A phenylalanine flanked by a proline and a serine, in a loop of the target, is the most distinctive residue of this site: side chains from two helices and a strand of the binder converge on it. The target is a bacterial SET domain-containing protein-lysine N-methyltransferase, an enzyme of the family that transfers methyl groups to lysine. The binder is a minibinder of 92 residues. All structures and binding outcomes described here were computed, and however plausible they look, none has been measured.

Target sequence: MPKPKIFTESDFDVRPSTIKGAGQGLFAKTHIREEDTIGYYTGEVIDENAFHDPERPFSAYVLWVCRTHIIIGEGPKANYTRYINHSDEPNAFLVVSHRWKSARFEALCDIAPGEEIFFNYGEDYWE
Starting binder sequence: DEEELKEIKEKVLKRLEELLKDPKITKKEAEKEVFKYFKQLIFEYARKNGYKGNLFKFSAETVEFANKLRKTLAAKIAKFFKKNGKNYKDNQ

The two are predicted to dock like this:
Amino acid sequence: MPKPKIFTESDFDVRPSTIKGAGQGLFAKTHIREEDTIGYYTGEVIDENAFHDPERPFSAYVLWVCRTHIIIGEGPKANYTRYINHSDEPNAFLVVSHRWKSARFEALCDIAPGEEIFFNYGEDYWE
Amino acid sequence: DEEELKEIKEKVLKRLEELLKDPKITKKEAEKEVFKYFKQLIFEYARKNGYKGNLFKFSAETVEFANKLRKTLAAKIAKFFKKNGKNYKDNQ
């Protein structure tokens, strides 16, 4: 029985996506097993009032967990998961938890080294 | 696409004009309402392009548009309230 693996930024490459026009994508450097946690989506956490502040610059990366927990996936607190792109044939999925105020990507299947990681942005899973 | 973003700009500017017709509206209230509407339209645009969940990743084009419009709105509001301070507004 293999032990759970904790991934870090060094386990991934950020480089041009295999999807034309999608910009940068996230690629595995190591084997990721089905159901492994690829990583948590991190960044500056703000509430609804701060999100609507007219002086706040518009961000390219936004994940809405709840009214008191909106994750802005930019800046020093952001990580590699912000580069995960959409595909209709994903190999990962997003799990959002109101209880734990978190959002993470999990592998839908085994992901080989060199493969780009994708999720479907039309589908959320809740915990 | 460029046509949808142009439509968003037109709607937001029209909303601002409507808000500024209220003689009792403050600068802070006008900013809050028009920026909320602006964000609402940008997120509706994203949902039309397939973002049905909680994670949004906006294109560089959309981000540039949004920040340019945000700055335009701020400038128009500042100019309006500087030119039409309390005394001018009270005559409407």
């Amino acid at each position: 029985m293999p032990k759970p693996k904790i991934f870090t930024e060094s386990d991934f490459d950020v480089r041009p996506s295999t999807i034309k026009g999608a910009g940068q994508g996230l690629f595995a450097k190591t084997h990721i097993r089905e159901e492994d946690t690829i990583g948590y989506y991190t960044g500056e956490v703000i509430d609804e009032n701060a999100f609507h502040d007219p002086e706040r610059p518009f961000s390219a990366y936004v994940l809405w967990v709840c009214r008191t927990h909106i994750i802005i996936g930019e800046g020093p607190k952001a990580n590699y998961t912000r580069y995960i792109n959409h595909s209709d044939e994903p190999n990962a999925f997003l799990v959002v938890s109101h209880r734990w105020k978190s959002a993470r990507f999990e592998a839908l299947c085994d992901i080989a080294p060199g493969e780009e990681i994708f999720f479907n942005y039309g589908e959320d899973y809740w915990e | 696409d460029e046509e949808e973003l142009k439509e968003i700009k037109e709607k937001v500017l029209k909303r601002l004009e409507e808000l500024l017709k209220d003689p009792k509206i403050t600068k802070k209230e006008a900013e809050k309402e028009v920026f909320k509407y602006f964000k609402q339209l940008i997120f509706e645009y994203a949902r039309k392009n397939g973002y049905k969940g909680n994670l949004f990743k906006f294109s560089a084009e959309t981000v540039e548009f949004a920040n340019k419009l945000r700055k335009t709105l701020a400038a128009k509001i500042a100019k309006f309230f500087k030119k039409n301070g309390k005394n001018y507004k009270d005559n409407q």

That phenylalanine is the target's F58. In the starting model, the binder's second helix laid K39, I42 and F43 against it, and the third helix added A66 and N67. The binder's only strand, residues 55 to 58, ran beside a target strand and shared backbone hydrogen bonds with V62 and A60. Just before that strand, a loop containing Y51, K52, G53 and N54 met the target's Y121, G122, W64, D124 and W126. Each mutant below was built on the best design so far, the incumbent, and compared with it.

The first mutant combined K52→R, in the loop, with N67→S, on the third helix. K52 had touched the target's G122, while the side chain of N67 had hydrogen-bonded to the backbone of F58 and rested against that residue. Modeling suggested that, upon these replacements, the binder lost affinity for the target, so the starting design remained the incumbent. R52 only grazed Y121 and G122, and S67 had no lasting contact with the target. Serine's shorter side chain probably could not replace asparagine's bond, though the two replacements were not separated.

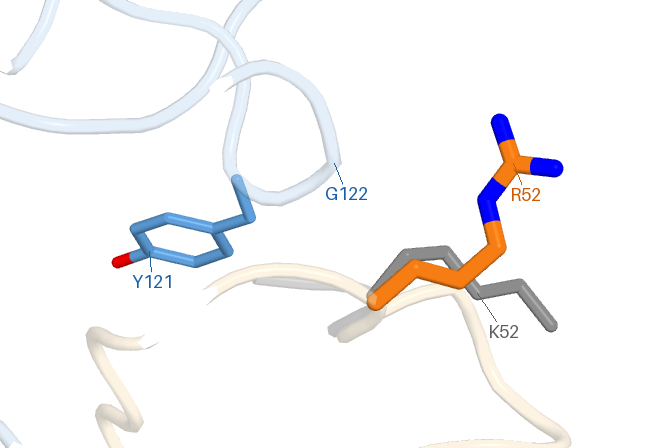
Close-up of the K52→R replacement, with the old side chain in gray, the new one in orange and the target's Y121 and G122 in blue. These views use one predicted model apiece and draw its polar contacts as dashes; some don't hold up in repeat predictions, and the text doesn't count them.

The next mutant carried K36→E and K39→E on the second helix and F58→Y on the strand. K36 had brushed the target's H52. K39 had hydrogen-bonded to the backbone of F51 and touched F51 and F58. The binder's F58 had lain against the target's F58 and A60, sharing backbone hydrogen bonds with A60. The three replacements together were predicted to be highly unfavorable for binding, and the incumbent stood. E36 and E39 both contacted H52, E39 also by a hydrogen bond, but the bond to the F51 backbone was gone. Y58 kept its contacts and added V62. The reversal of charge at two helix positions is a likely cause, though not an isolated one.

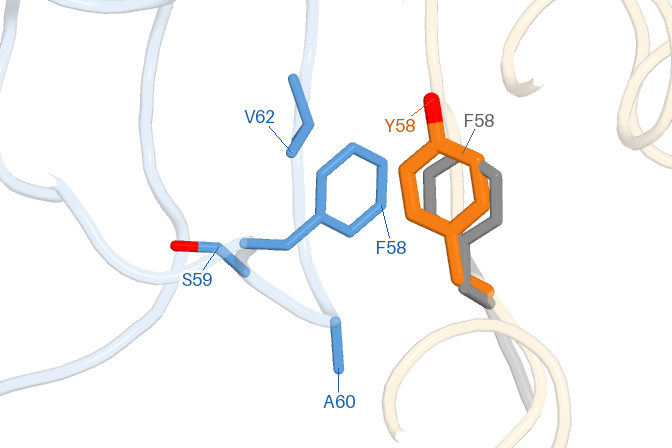
Close-up of the F58→Y replacement with the target's F58, S59, A60 and V62.

A single replacement followed in the loop, Y51→Q. Y51 had rested its aromatic ring against the target's Y121. The Y51→Q variant was predicted to engage the target more strongly than the incumbent did, and it became the new incumbent. Q51 still touched Y121, while N54 lost its side-chain contact with W64. The contacts do not explain the gain; they show only that an aromatic ring was not needed to keep touching Y121.

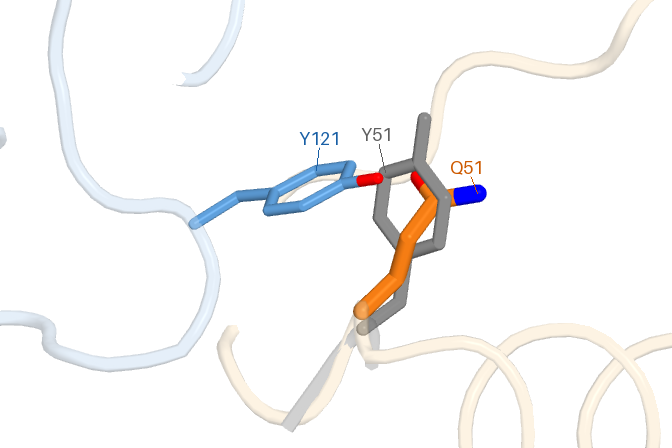
Close-up of the Y51→Q replacement with the target's Y121.

Three replacements were then made together: F35→M and F43→I on the second helix, and N54→G in the loop. F35 had touched the target's P54, and F43 had touched F51, F58 and V62. N54 had shared backbone hydrogen bonds with W64, bonded to D124 through both backbone and side chain, and lain against D124 and W126. The predicted change in binding was essentially nil, and the incumbent was kept. M35 still met P54, I43 reached only F51, and G54 kept its backbone bonds while losing its side-chain contacts. New contacts from the binder's L55 to F105 and Y121, and from K57 to Y121, may have offset these losses.

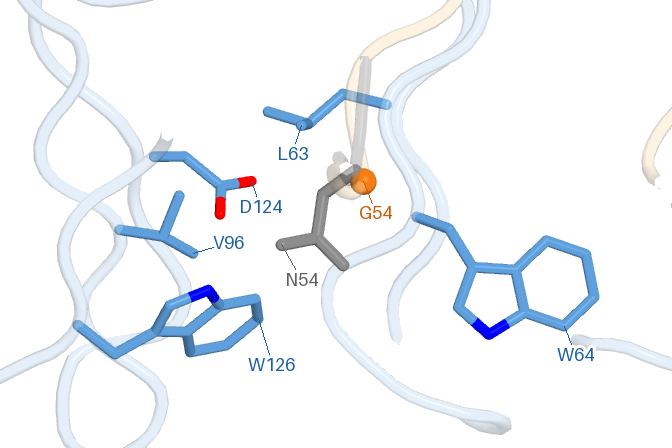
Close-up of the N54→G replacement with the target's L63, W64, V96, D124 and W126.

The following mutant paired F43→I with F56→D, on the strand. F43 had its contacts with the target's F51, F58 and V62, whereas F56 met the target through backbone hydrogen bonds with V62. Modeling suggested that, upon these replacements, the binder lost much of its affinity for the target, and the incumbent stayed. I43 held no lasting contact. D56 kept the backbone bonds with V62, but G53 lost its own with Y121. Since F43→I had already appeared in a mutant predicted to be neutral, the charge placed at 56 is the likelier culprit, although the pair was not separated.

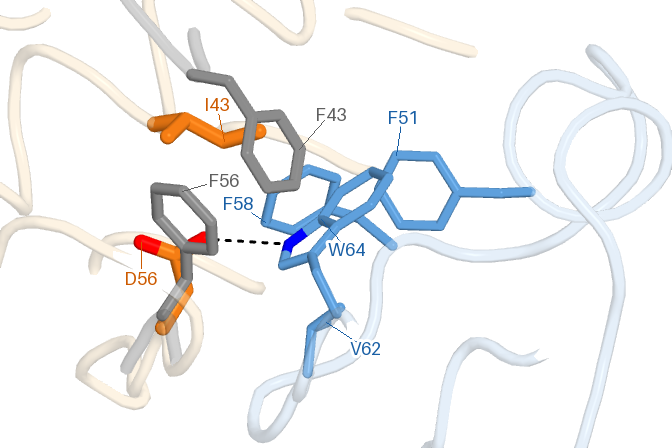
Close-up of the F56→D and F43→I replacements with the target's F51, F58, V62 and W64.

Two neighboring strand positions changed next, L55→Y and F56→M. L55 had nestled among the target's Y41, L63 and F119, and F56 had its backbone bonds with V62. This pair was predicted to be strongly unfavorable for binding, leaving the incumbent in place. Y55 kept all three of leucine's contacts and gained Y121, and M56 kept its backbone bonds. Elsewhere, K39 lost F51 and Q51 lost Y121. These small shifts do not account for so large a predicted drop.

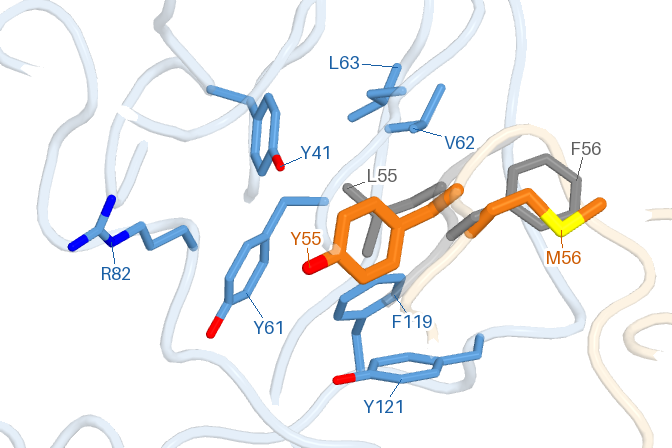
Close-up of the L55→Y and F56→M replacements with the target's Y41, Y61, V62, L63, R82, F119 and Y121.

F35→M and F43→I then returned, this time with N54→P. The old residues had the contacts already described: F35 with P54 of the target, F43 with F51, F58 and V62, and N54 with W64, D124 and W126. This variant was predicted to engage the target about as strongly as the incumbent did, and was not carried forward. The binder's P54 lay against L63, W64, L94, D124 and W126 and kept its backbone bonds with W64, but its bonds to D124 were gone. I43 merely skimmed F51. Proline's nonpolar contacts probably helped to balance the lost bonds.

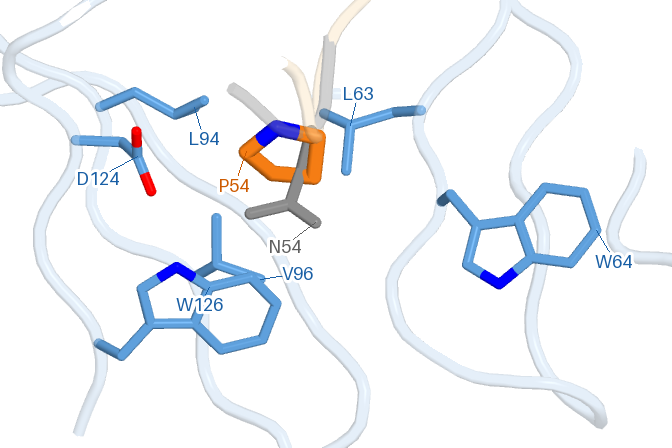
Close-up of the N54→P replacement with the target's L63, W64, L94, V96, D124 and W126.

On the third helix, R70→Y was tried alone. The side chain of R70 had hydrogen-bonded to the backbone of the target's P54 and touched P54 and R56. The predicted change in binding was none to speak of, and the incumbent held. Y70 turned to P57 and F58 instead. K39 lost its contacts with H52 and F58, while K36 gained H52 and V63 gained F58. An aromatic ring suits a proline and a phenylalanine, which may be why losing the arginine cost so little.

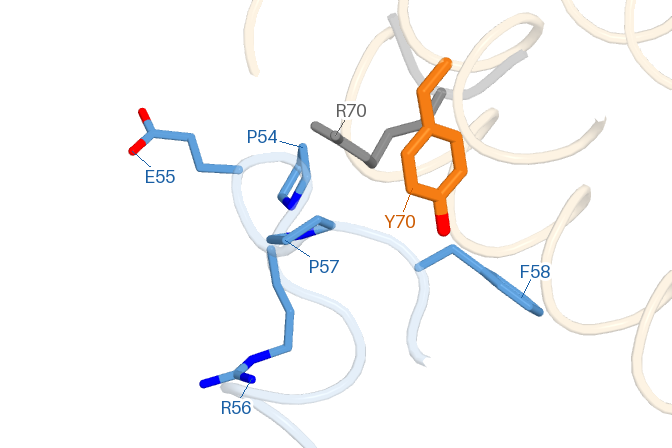
Close-up of the R70→Y replacement with the target's P54, E55, R56, P57 and F58.

The next mutant joined K39→Y on the second helix to N67→F on the third. K39 had hydrogen-bonded to the backbone of the target's F51 and touched F51, H52 and F58. N67 had bonded to the backbone of F58 and touched P57 and F58. Modeling suggested that, upon these replacements, the binder lost a great deal of affinity for the target, so the incumbent stayed. Y39 touched the same three residues but without the hydrogen bond, and F67 found no stable contact. The likely cost was the loss of both side-chain bonds to the target's backbone.

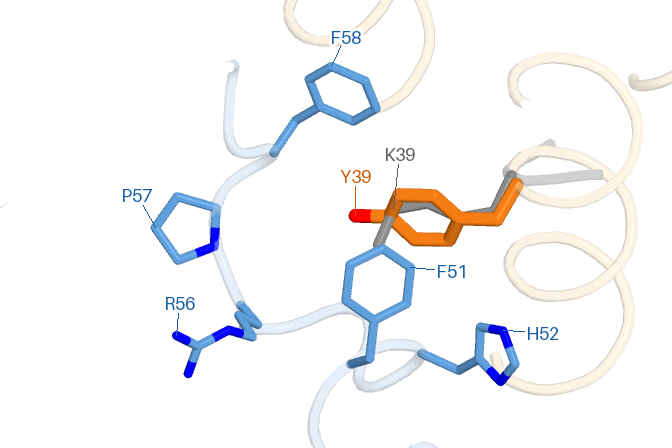
Close-up of the K39→Y replacement with the target's F51, H52, R56, P57 and F58.

Three scattered positions came next: K36→Q on the second helix, L55→K on the strand and V63→G on the third helix. K36 had skimmed the target's H52, L55 had touched Y41, L63 and F119, and V63 had touched A60. Together they were predicted to be highly unfavorable for binding, and the incumbent was retained. The model could not place this mutant reliably, so no new contacts can be read. A charged lysine among the mostly nonpolar neighbors of position 55 is a plausible cause, but not an isolated one.

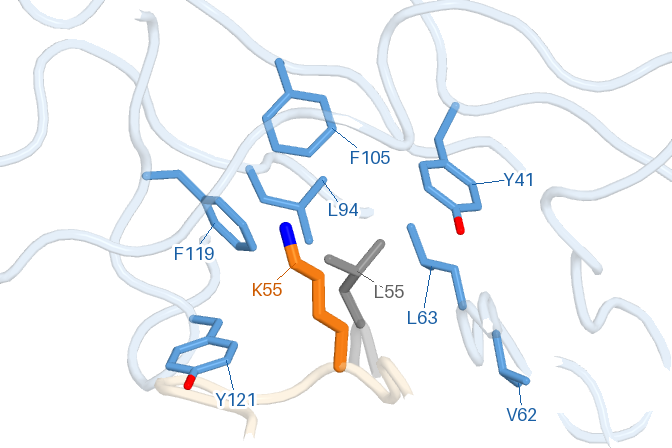
Close-up of the L55→K replacement, laid onto the earlier design's pose, with the target's Y41, V62, L63, L94, F105, F119 and Y121.

Another trio was K52→L in the loop, L55→M on the strand and V63→A on the third helix. K52 had grazed the target's Y121 and G122, while L55 and V63 had the contacts just given. This variant was predicted to engage the target far more weakly than the incumbent did, and the incumbent remained. Again the complex could not be placed with confidence. All three new side chains are nonpolar, so a misplaced charge cannot be blamed, and the result is left unexplained.

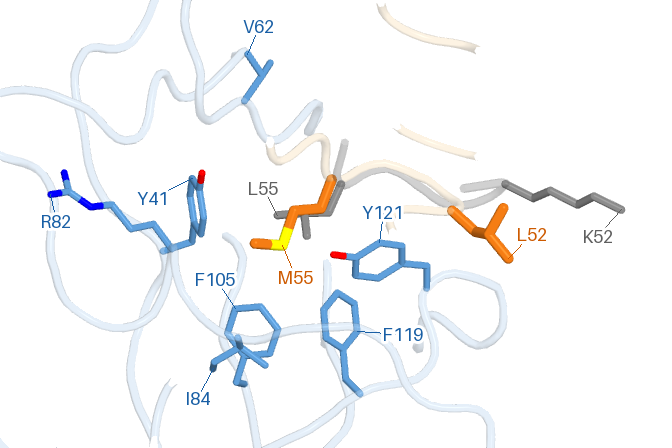
Close-up of the L55→M and K52→L replacements with the target's Y41, V62, R82, I84, F105, F119 and Y121.

Q51→E, K52→L and L55→E were then combined. Q51 had touched the target's Y121, K52 had skimmed Y121 and G122, and L55 had sat against Y41, L63 and F119. The predicted change in binding was a large decrease, and the incumbent was unchanged. No dependable placement emerged for this mutant either. Glutamate at 55 would set a negative charge where leucine had met largely nonpolar side chains, a likely contributor, though the three replacements cannot be told apart.

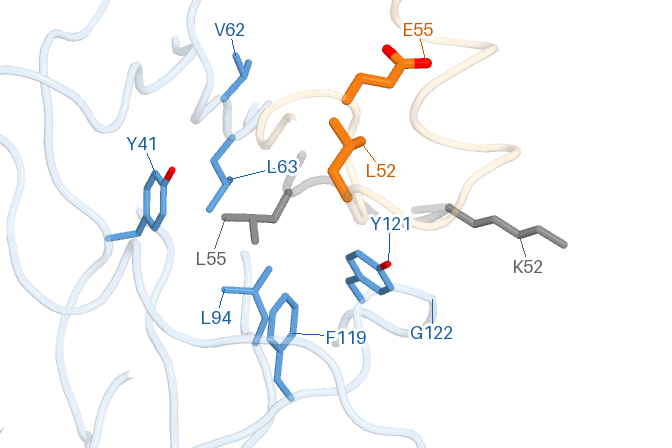
Close-up of the L55→E and K52→L replacements, laid onto the earlier design's pose, with the target's Y41, V62, L63, L94, F119, Y121 and G122.

F35→M reappeared beside K57→R, on the strand. F35 had touched the target's P54. K57 had lain against Y61 and hydrogen-bonded to N85. Modeling suggested that, upon these replacements, the binder gained affinity for the target, and this mutant became the incumbent. M35 touched H52 as well as P54. R57 kept both of lysine's contacts and added side-chain hydrogen bonds to the backbone of R82 and I84. Arginine's greater capacity for hydrogen bonding probably contributed, but the pair was not separated.

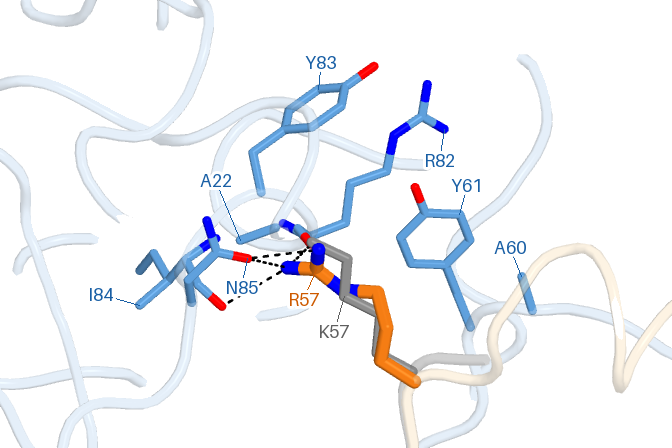
Close-up of the K57→R replacement with the target's A22, A60, Y61, R82, Y83, I84 and N85.

From this new incumbent, M35→K on the second helix was joined to L55→A on the strand. M35 had touched the target's H52 and P54, and L55 now reached Y41, L63, L94, F105 and F119. The two replacements were predicted to be unfavorable for binding, and the incumbent stood. K35 gained hydrogen bonds to the backbone of P54 and R56 but lost H52. A55 touched only L63, F119 and Y121. Alanine is probably too small to fill leucine's place, a loss that the new lysine bonds did not make up.

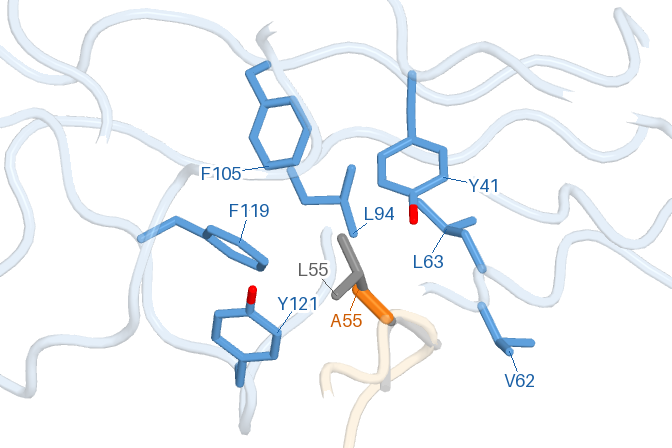
Close-up of the L55→A replacement with the target's Y41, V62, L63, L94, F105, F119 and Y121.

The next mutant held K32→Y on the second helix, N54→P in the loop and A66→V on the third helix. K32 had barely met the target's N49. N54 had its backbone bonds with W64, its bonds to D124 and its contacts with D124 and W126. A66 had touched F58. This variant was predicted to engage the target more strongly than the incumbent did, and it took over as incumbent. Y32 hydrogen-bonded to E48 and touched N49 and H52. The binder's P54 reached L63, L94, D124 and W126 and kept its bonds with W64, while V66 stayed on F58. The added nonpolar contact and the bond to E48 are likely reasons, with the credit shared among the three.

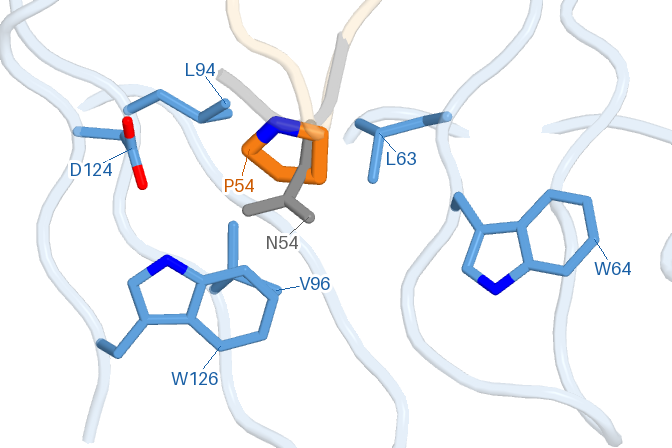
Close-up of the N54→P replacement with the target's L63, W64, L94, V96, D124 and W126.

E31→G, on the second helix, was tested alone. E31 had rested against the target's P54. The predicted change in binding was negligible, and the incumbent was kept. G31 just grazed H52 and P54. Nearby, R70 exchanged P57 for P54, N67 gained P57 and A74 lost P54. The glutamate side chain therefore seems to have contributed little.

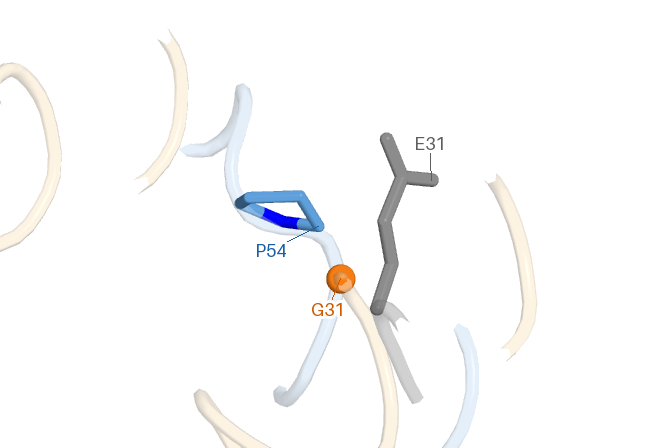
Close-up of the E31→G replacement with the target's P54.

G53→R, P54→F and L55→I changed three consecutive residues where the loop enters the strand. G53 had grazed the target's Y121 and D124. The binder's P54 had touched L63, L94, D124 and W126 while bonding with W64, and L55 had touched Y41, L63, F105 and F119. Modeling suggested that, upon these replacements, the binder lost much of its affinity for the target, and the incumbent stood. R53 made no lasting contact. F54 kept the backbone bonds with W64 but touched only W126, and I55 exchanged F105 for L94 and Y121. The contacts lost at 54 may explain part of the drop.

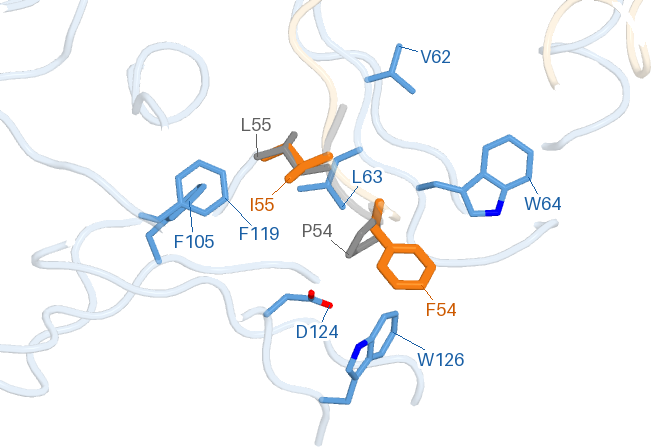
Close-up of the L55→I and P54→F replacements with the target's V62, L63, W64, F105, F119, D124 and W126.

The best design overall was therefore the mutant that introduced K32→Y, N54→P and A66→V, which also carried Y51→Q, F35→M and K57→R. It was predicted to bind far more strongly than the starting design.

Final binder sequence: DEEELKEIKEKVLKRLEELLKDPKITKKEAEYEVMKYFKQLIFEYARKNGQKGPLFRFSAETVEFVNKLRKTLAAKIAKFFKKNGKNYKDNQ

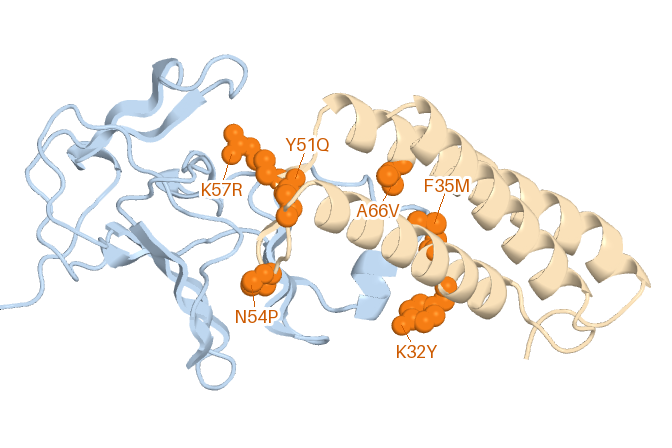
The whole final complex, with the target in pale blue, the binder in pale orange and the side chains that differ from the start shown as orange spheres.

What the predictions favor at this site is a nonpolar strand edge framed by well-placed polar side chains. At 55 they favor leucine, set among the target's Y41, L63, F105 and F119. Tyrosine, lysine, methionine, glutamate, alanine and isoleucine all appeared there in weaker mutants, though never alone. Phenylalanine at 56 also looks worth keeping, since aspartate and methionine each came with a large predicted loss. At 57, arginine is favored for its bonds around R82 and N85, with the credit shared with methionine at 35.

Around the target's F51 and F58, the predictions favor K39 and N67, whose side chains bond to the target's backbone. Every mutant that replaced either was predicted to be weaker, but always with other changes present. Valine at 66 and tyrosine at 32, the latter beside E48, arrived together with proline at 54, so their separate worth is unknown. That proline suits the nonpolar surface near L63, L94 and W126, while phenylalanine in its place came with a large loss.

Only three replacements were tested alone. Glutamine was favored over tyrosine at 51, while R70→Y and E31→G changed little, which marks 70 and 31 as tolerant positions. The changes to avoid, with the doubt that combined replacements leave, are charges at 55 or 56, acids at 36 and 39 together, and the loss of the side-chain bonds made by K39 and N67.